Reshaping a helical minibinder against a bacterial phosphoesterase

We start with an 84-residue helical minibinder that lays its first and third helices across the surface of a bacterial phosphoesterase.

Here is the target: MKLGVLADSHDHLDRLRRAVEAVRAREVTALIHAGDFVSPFSIPLLGEAGTPVFGVCGNNDGERVGLKARFAEIGGQLWEHPLDVEIQGRRLLVLHEPFGLDGLVAAGTWSAIVYGHTHQVDYRLGSTVVLNPGEVCGWVTGRPTAAVLDLETGEAEILDLS

And here is the starting design: SFEYLHSQVMQELSKARLDTPEKIRNFAEKAYEILKDVVTPERFKDSAEQLVLAYMYYMKESDELVDEVKRAFDEYYEELKALQ

Folding the sequences together gives this model.
Amino acid sequence: MKLGVLADSHDHLDRLRRAVEAVRAREVTALIHAGDFVSPFSIPLLGEAGTPVFGVCGNNDGERVGLKARFAEIGGQLWEHPLDVEIQGRRLLVLHEPFGLDGLVAAGTWSAIVYGHTHQVDYRLGSTVVLNPGEVCGWVTGRPTAAVLDLETGEAEILDLS
Amino acid sequence: SFEYLHSQVMQELSKARLDTPEKIRNFAEKAYEILKDVVTPERFKDSAEQLVLAYMYYMKESDELVDEVKRAFDEYYEELKALQ
């Protein structure tokens, strides 16, 4: 079970296109976006992954009605709160802001926790995998990235979108 | 903050009809006036251009108009650099 994992795309169309292409080339079975899309304009591009698409709203996602409508049009799901789901026996938590992250890891409840917000790649292999894929947009760090997470092994690949 | 001002640029974009070089240029100038206190000309060009491209993708605008937008932002960016 390989997941495409994106965050903090901030309407950067060209880099979002590269992200979707890169994760699709890795034969991912679902696409996760951990928030900060910002406008609804680029959401149809997420549908080009050709997989189920799941998103959570970030702190800059104020166009909630438009975002929900565009997600519905691509057959995806957008959550205004952390997404907590089970995929083939593996429990996944997706949040944007990593409030209480150390406690969530210590609880041992999830196979993986995905988050965004900081724009920094963070990958920690363990009984609970922690993953921030970095920022698709590249505007804060100068390093635009996405990730692929294998939920069964906990292994992640960071993809450079430059 | 940048995010607030960027959302104001998005609002102006939704009102704009970017179907001529003059309208595209006028929009680029307006967007810069909104963002100039929080971005460099380089960051402005990249961020504002990408927002417009996302909008045009959403509206399914023609490749020809997309190329005109890219050219207009390149030209305006060169003018902004020359003022520094």

Every structure and every shift in binding here comes from computation, with no measurement to confirm it.

On the binder's third helix, Q50 hydrogen bonds to the target's H12 and D14 and to the backbone of its L13 and D14. Binder D46 and S47 meet target W139, while binder Y57 and Y58 cover the area around target P44. Target F41 is surrounded by binder L51, Y55 and Y58, along with M10 from the first helix. Each new design is made from the best so far, which I call the incumbent.

We begin with E3P and D46N. Their predicted effect on binding is negative. In the incumbent, binder E3 rests against target N60 and binder D46 hydrogen bonds to target W139, but the variant cannot be placed reliably. Proline may disturb the helix, or asparagine may be a poorer partner for the tryptophan. We keep the starting design.

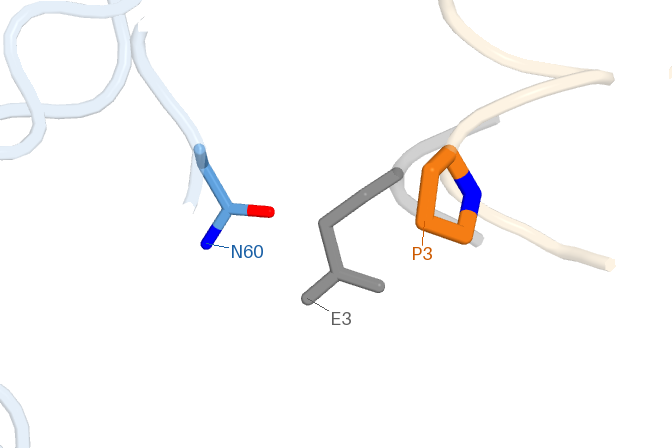
E3P is overlaid on the earlier pose near target N60, with the old side chain gray, the new one orange and the target residue blue. The close-ups each come from a single predicted structure, whose polar contacts are dashed; the text follows the consensus of the predictions, so the two can differ.

Now take S14L with L51M. Next to the incumbent, this variant is predicted to bind far better. Binder S14 has no lasting contact, whereas leucine there reaches target F41. Binder L51 lies against target D11 and F41, whereas methionine only grazes D11. Elsewhere, binder D46 gains a hydrogen bond to target H12 and a salt bridge to target R15, and binder M10 leaves target E63. Covering an aromatic ring with leucine is a plausible benefit, though neither change is tested alone. Both carry forward.

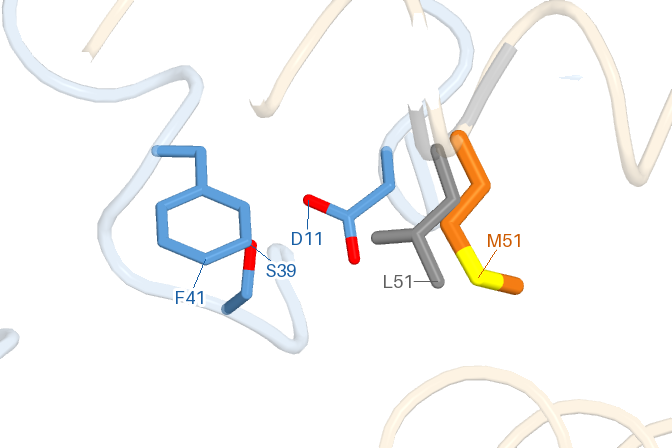
L51M is shown with target D11, S39 and F41.

Then come Q50Y and Y57R, and the computed verdict is a large loss. The changes replace the hydrogen-bonding amide of binder Q50 and a tyrosine that lies across target L13, P44 and L45, bonding to its E48 and the L45 backbone. No dependable bound arrangement emerges. Either replacement could be responsible, and we keep neither.

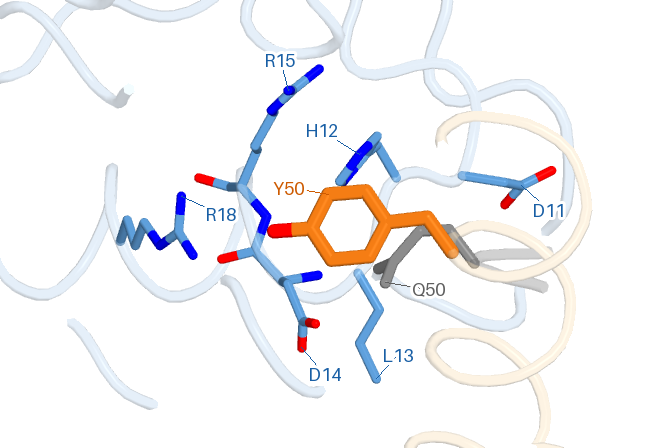
Q50Y is overlaid on the earlier pose beside target H12, L13 and D14.

N26A is predicted to be neutral for binding. This position is on the binder's second helix, and neither asparagine nor alanine holds a contact with the target, which fits the result. The incumbent stays.

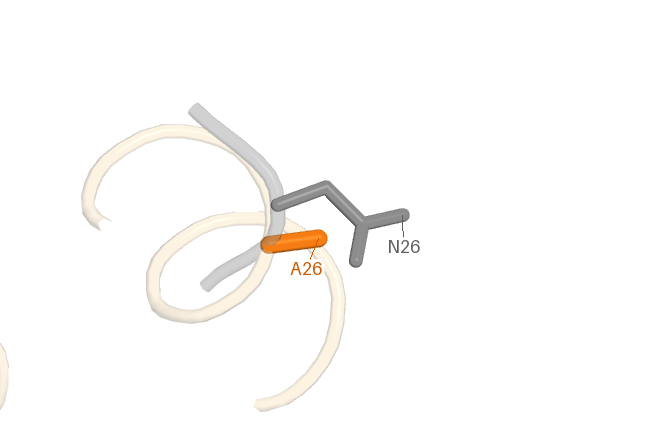
N26A is shown with no target residue near enough to draw.

The effect of F2E with A54L on modelled binding is strongly negative. In the incumbent, binder F2 leans on target W139 and binder A54 sits against target L13. The variant has no trustworthy placement, so I can only suggest that glutamate is a poor substitute for a ring, or that leucine is too bulky for alanine's space. We discard both.

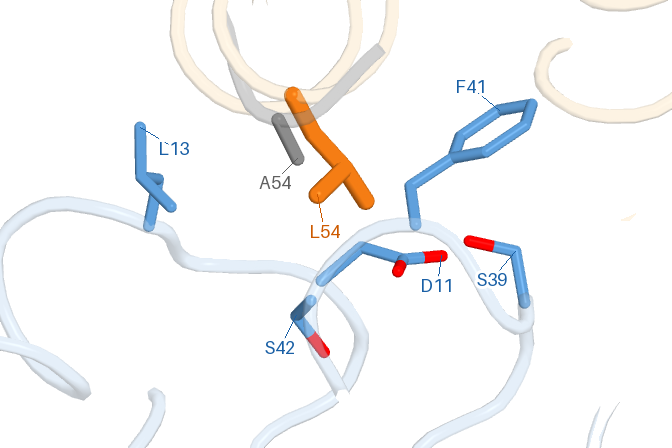
A54L is overlaid on the earlier pose among target D11, L13, S39, F41 and S42.

Compared with the incumbent, a design with Q50Y and A54G is expected to bind far worse. Tyrosine replaces the amide that bonds around target H12 and D14, and glycine removes the methyl group that meets target L13. Glycine also tends to loosen helices. Any of these might explain why the variant finds no convincing fit, and we set it aside.

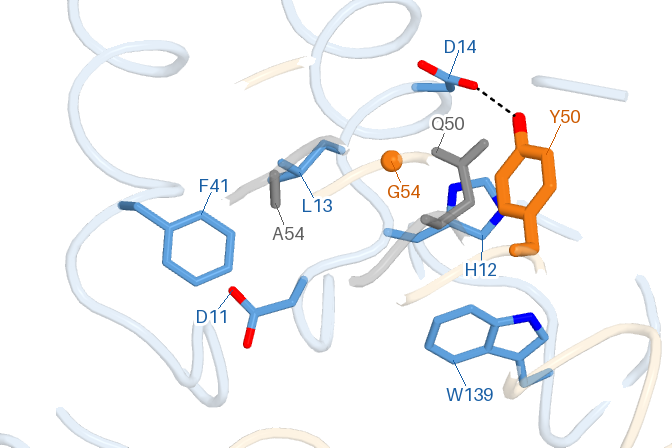
Q50Y and A54G are shown with target H12, L13, D14 and F41.

For E3Y together with Q50Y, the prediction is a large loss. Binder E3 only brushes target H10, N60, H119 and V140 in the incumbent, and the variant's position is uncertain. Suspicion falls on Q50Y, which recurs in these large losses, although always with a second change. The incumbent stands.

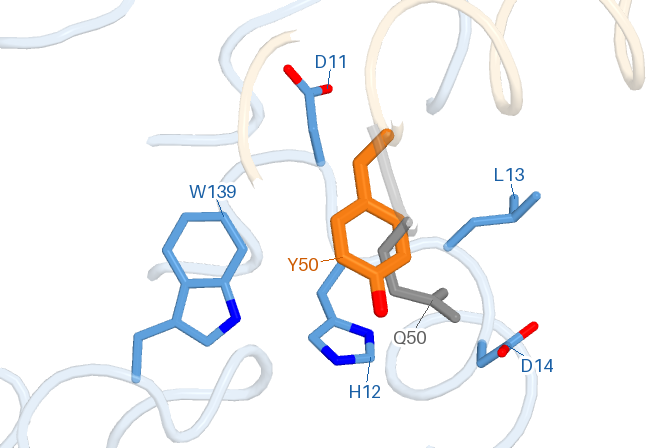
Q50Y is shown beside target D11, H12, L13, D14 and W139.

V69A is favorable for predicted binding. The position is on the binder's fourth helix, where neither side chain engages the target. Yet binder Q11 gains a hydrogen bond to target E63, binder L14 also reaches E63, and binder L13 meets target F41. Meanwhile, binder D46 gives up its bonds to target H12 and R15. Perhaps the smaller residue lets the helices settle differently, but that is an inference. V69A joins the incumbent.

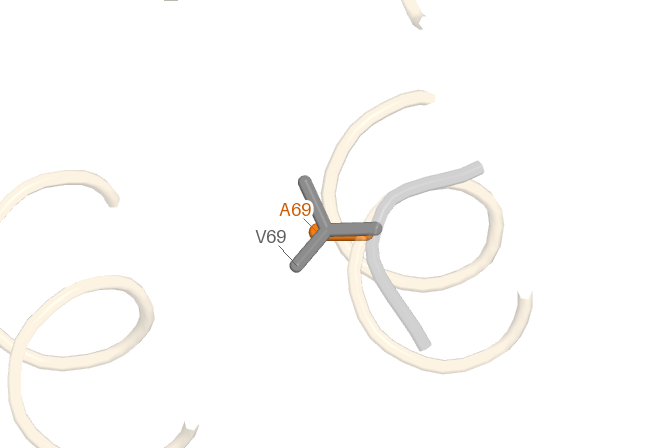
V69A is shown with no target residue within drawing range.

The computed effect of Q11E on binding is strongly negative. Glutamine at this first-helix position hydrogen bonds to target E63, while glutamate keeps no stable contact. The two are nearly the same shape, so the likely cause is chemical: a hydrogen bond donor becomes a negative charge facing another negative charge. We keep glutamine.

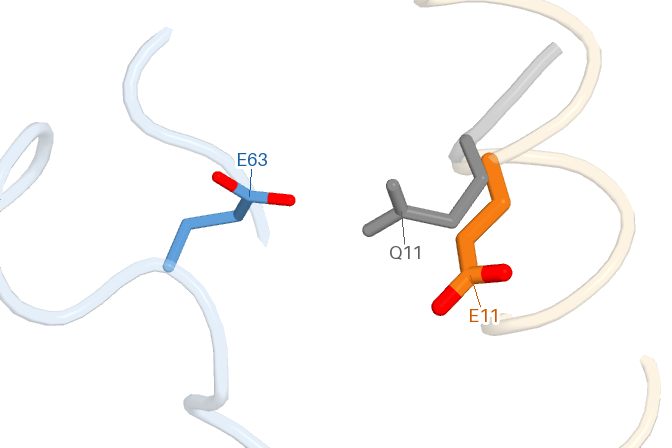
Q11E is shown with target E63.

Set against the incumbent, the variant with V9A and N26A is predicted to bind better. Neither position, on the first and second helices respectively, has a persistent target contact before or after, so contacts do not explain the gain. N26A alone is neutral in an earlier design, which hints at V9A, and alanine generally suits a helix better than valine does. Still, the result belongs to the pair, and both carry forward.

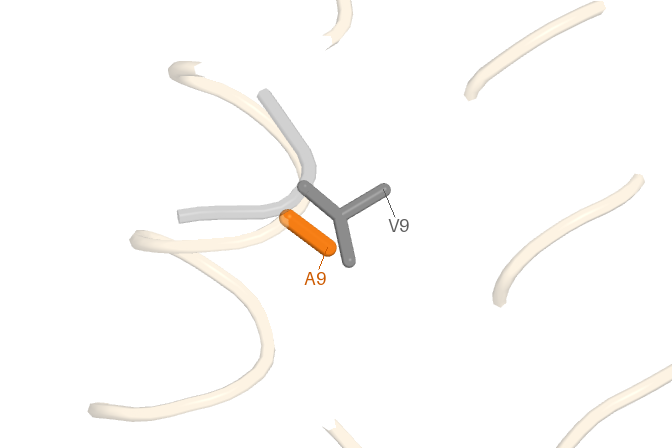
V9A is shown with no target residue close by.

Next are Q50E and M51T, and the modelled verdict is a large loss. The variant takes up no reliable position. Glutamate lacks the donor group of binder Q50 and would bring negative charge toward target D14. Binder M51 only skims target D11, but threonine there could weaken the helix. We cannot separate these possibilities, and neither change stays.

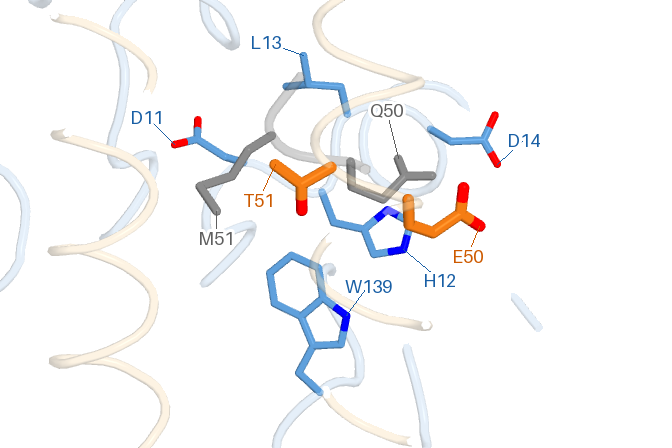
Q50E and M51T are shown with target D11, H12, L13, D14 and W139.

E3Q with L13K is predicted to be highly unfavorable for binding. In this incumbent, binder E3 lies against target H10 and V140, and binder L13 helps cover target F41. The variant's contacts cannot be read with confidence. A charged lysine seems ill suited to that nonpolar patch, though E3Q may contribute too. We drop both.

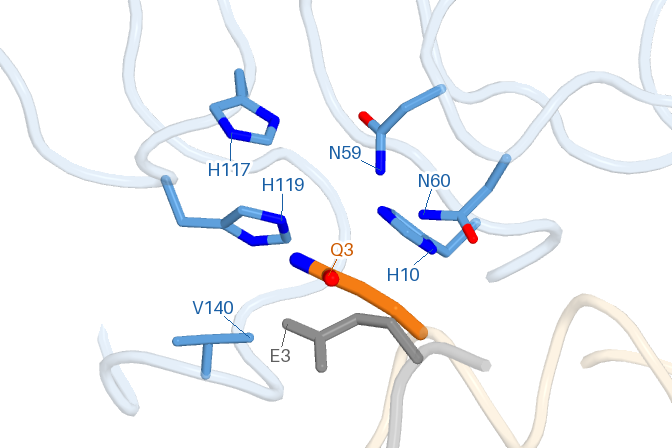
E3Q is overlaid on the earlier pose near target H10, N60, H119 and V140.

The expected effect of Q50K with Y57L on binding is strongly negative. Lysine loses glutamine's hydrogen bonds and only brushes target D14. Leucine keeps none of tyrosine's contacts with target L13, P44, L45 and E48. Farther away, binder H6 leaves target H10, binder L13 leaves target F41, and binder D46 loses its bond to target W139. A new contact between binder L14 and target S39 apparently cannot compensate, and the incumbent remains.

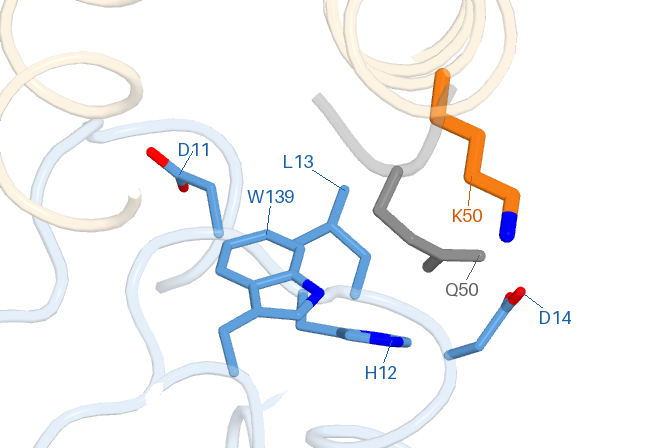
Q50K is shown near target H12, L13 and D14.

Next to the incumbent, the design with F2S and L53F is modelled as binding far worse. Serine removes the ring that meets target W139, and phenylalanine enlarges a third-helix side chain already touching target L13. Lost contact and crowding are both plausible, but without a credible bound structure they remain guesses. We keep neither change.

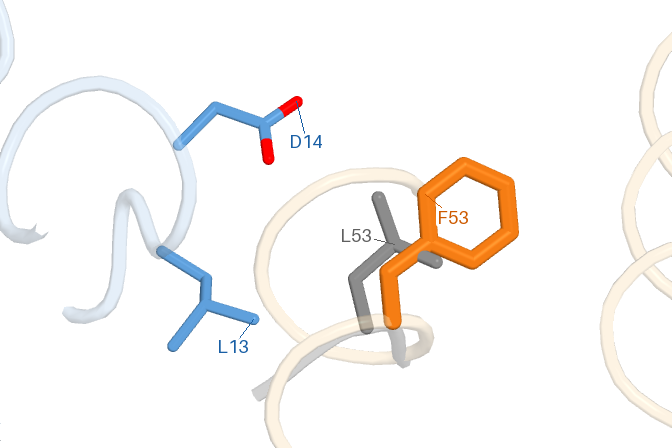
L53F is overlaid on the earlier pose beside target L13 and D14.

Now consider Q50N alone. The computed verdict is a large loss. Asparagine keeps the amide, and it still bonds to target H12 and the backbone of target L13 and D14. But it loses the bond to the D14 side chain and the contact with target W139. Binder H6 also leaves target H10, while binder D46 gains contact and a hydrogen bond with target H12. Since asparagine is just one carbon shorter, I infer that reach matters here as well as chemistry. Glutamine stays.

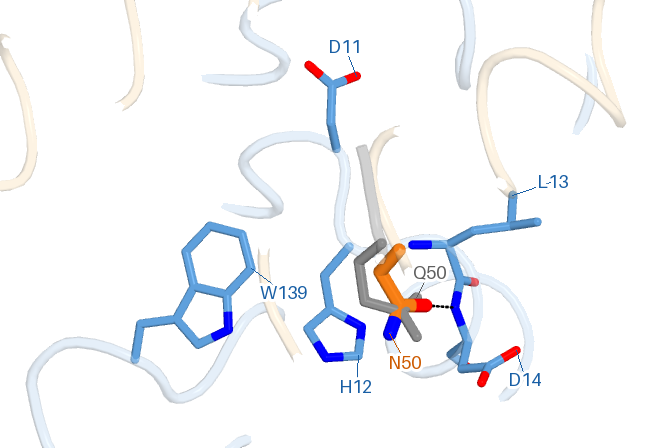
Q50N is shown among target D11, H12, L13, D14 and W139.

H6W is highly unfavorable for predicted binding. On the first helix, histidine touches both target H10 and W139, whereas tryptophan retains only W139. Binder M10 also loses target V38. The larger ring may keep this helix from seating properly, and we retain histidine.

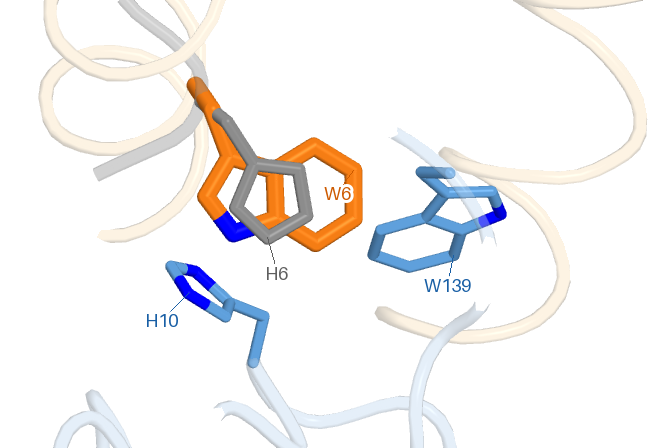
H6W is shown with target H10 and W139.

The effect of S47G on binding is predicted to be negative. Serine on the third helix rests against target W139, which glycine hardly reaches. Binder F2 also loses W139, and binder E3 and H6 lose target H10, although binder R43 gains contact with W139 and E3 with target N60. Removing this small side chain may loosen the helix and shift the fit. We keep serine.

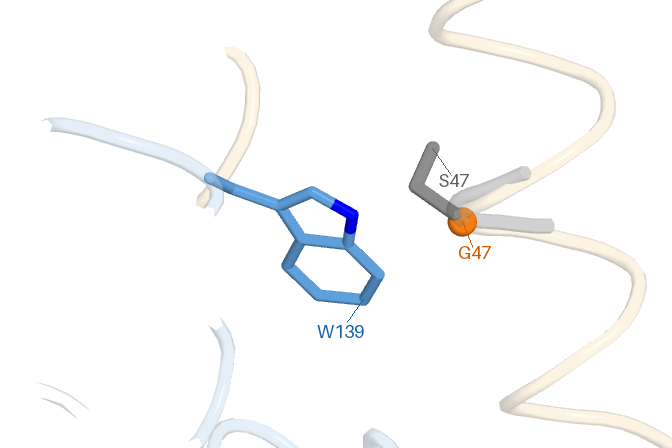
S47G is shown next to target W139.

The best design overall therefore carries V9A, S14L, N26A, L51M and V69A. It is predicted to bind far better than the start, and its interface is modelled with confidence.

Here is its sequence: SFEYLHSQAMQELLKARLDTPEKIRAFAEKAYEILKDVVTPERFKDSAEQMVLAYMYYMKESDELVDEAKRAFDEYYEELKALQ

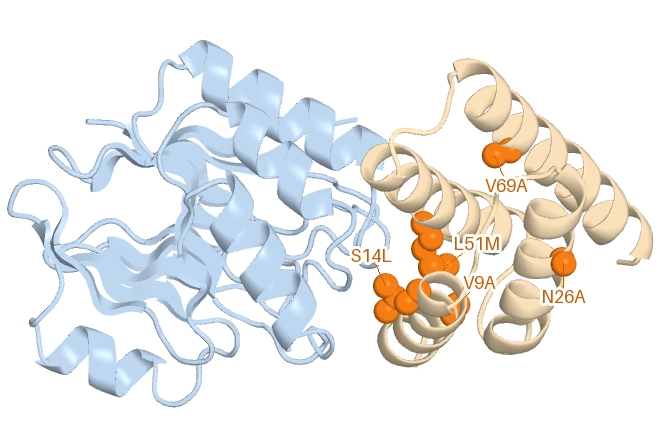
The whole final complex is shown with the target pale blue, the binder pale orange and the side chains that differ from the start as orange spheres.

So what does this target want? The predictions favor glutamine at binder position 50, with the length and bonding groups to engage target H12, L13 and D14. They favor nonpolar cover for target F41, supplied by binder M10, L13, L14, Y55 and Y58. Against target L13, the best design keeps binder L53, a small A54 and Y57, whose hydroxyl can also bond to the target. The evidence for these two patches comes from contacts and paired changes, so individual preferences are less certain.

Around target W139, the predictions favor histidine at binder position 6 and serine at 47, accompanied by the ring of F2 and hydrogen bonds from R43 and D46. They prefer neutral glutamine to glutamate at binder position 11, although its bond to target E63 is not a steady feature of the final interface. Away from the target, they favor alanine at 69, and at 9 and 26 as a pair. They argue against shortening the amide at 50, putting negative charge at 11, enlarging the ring at 6 or placing glycine at 47.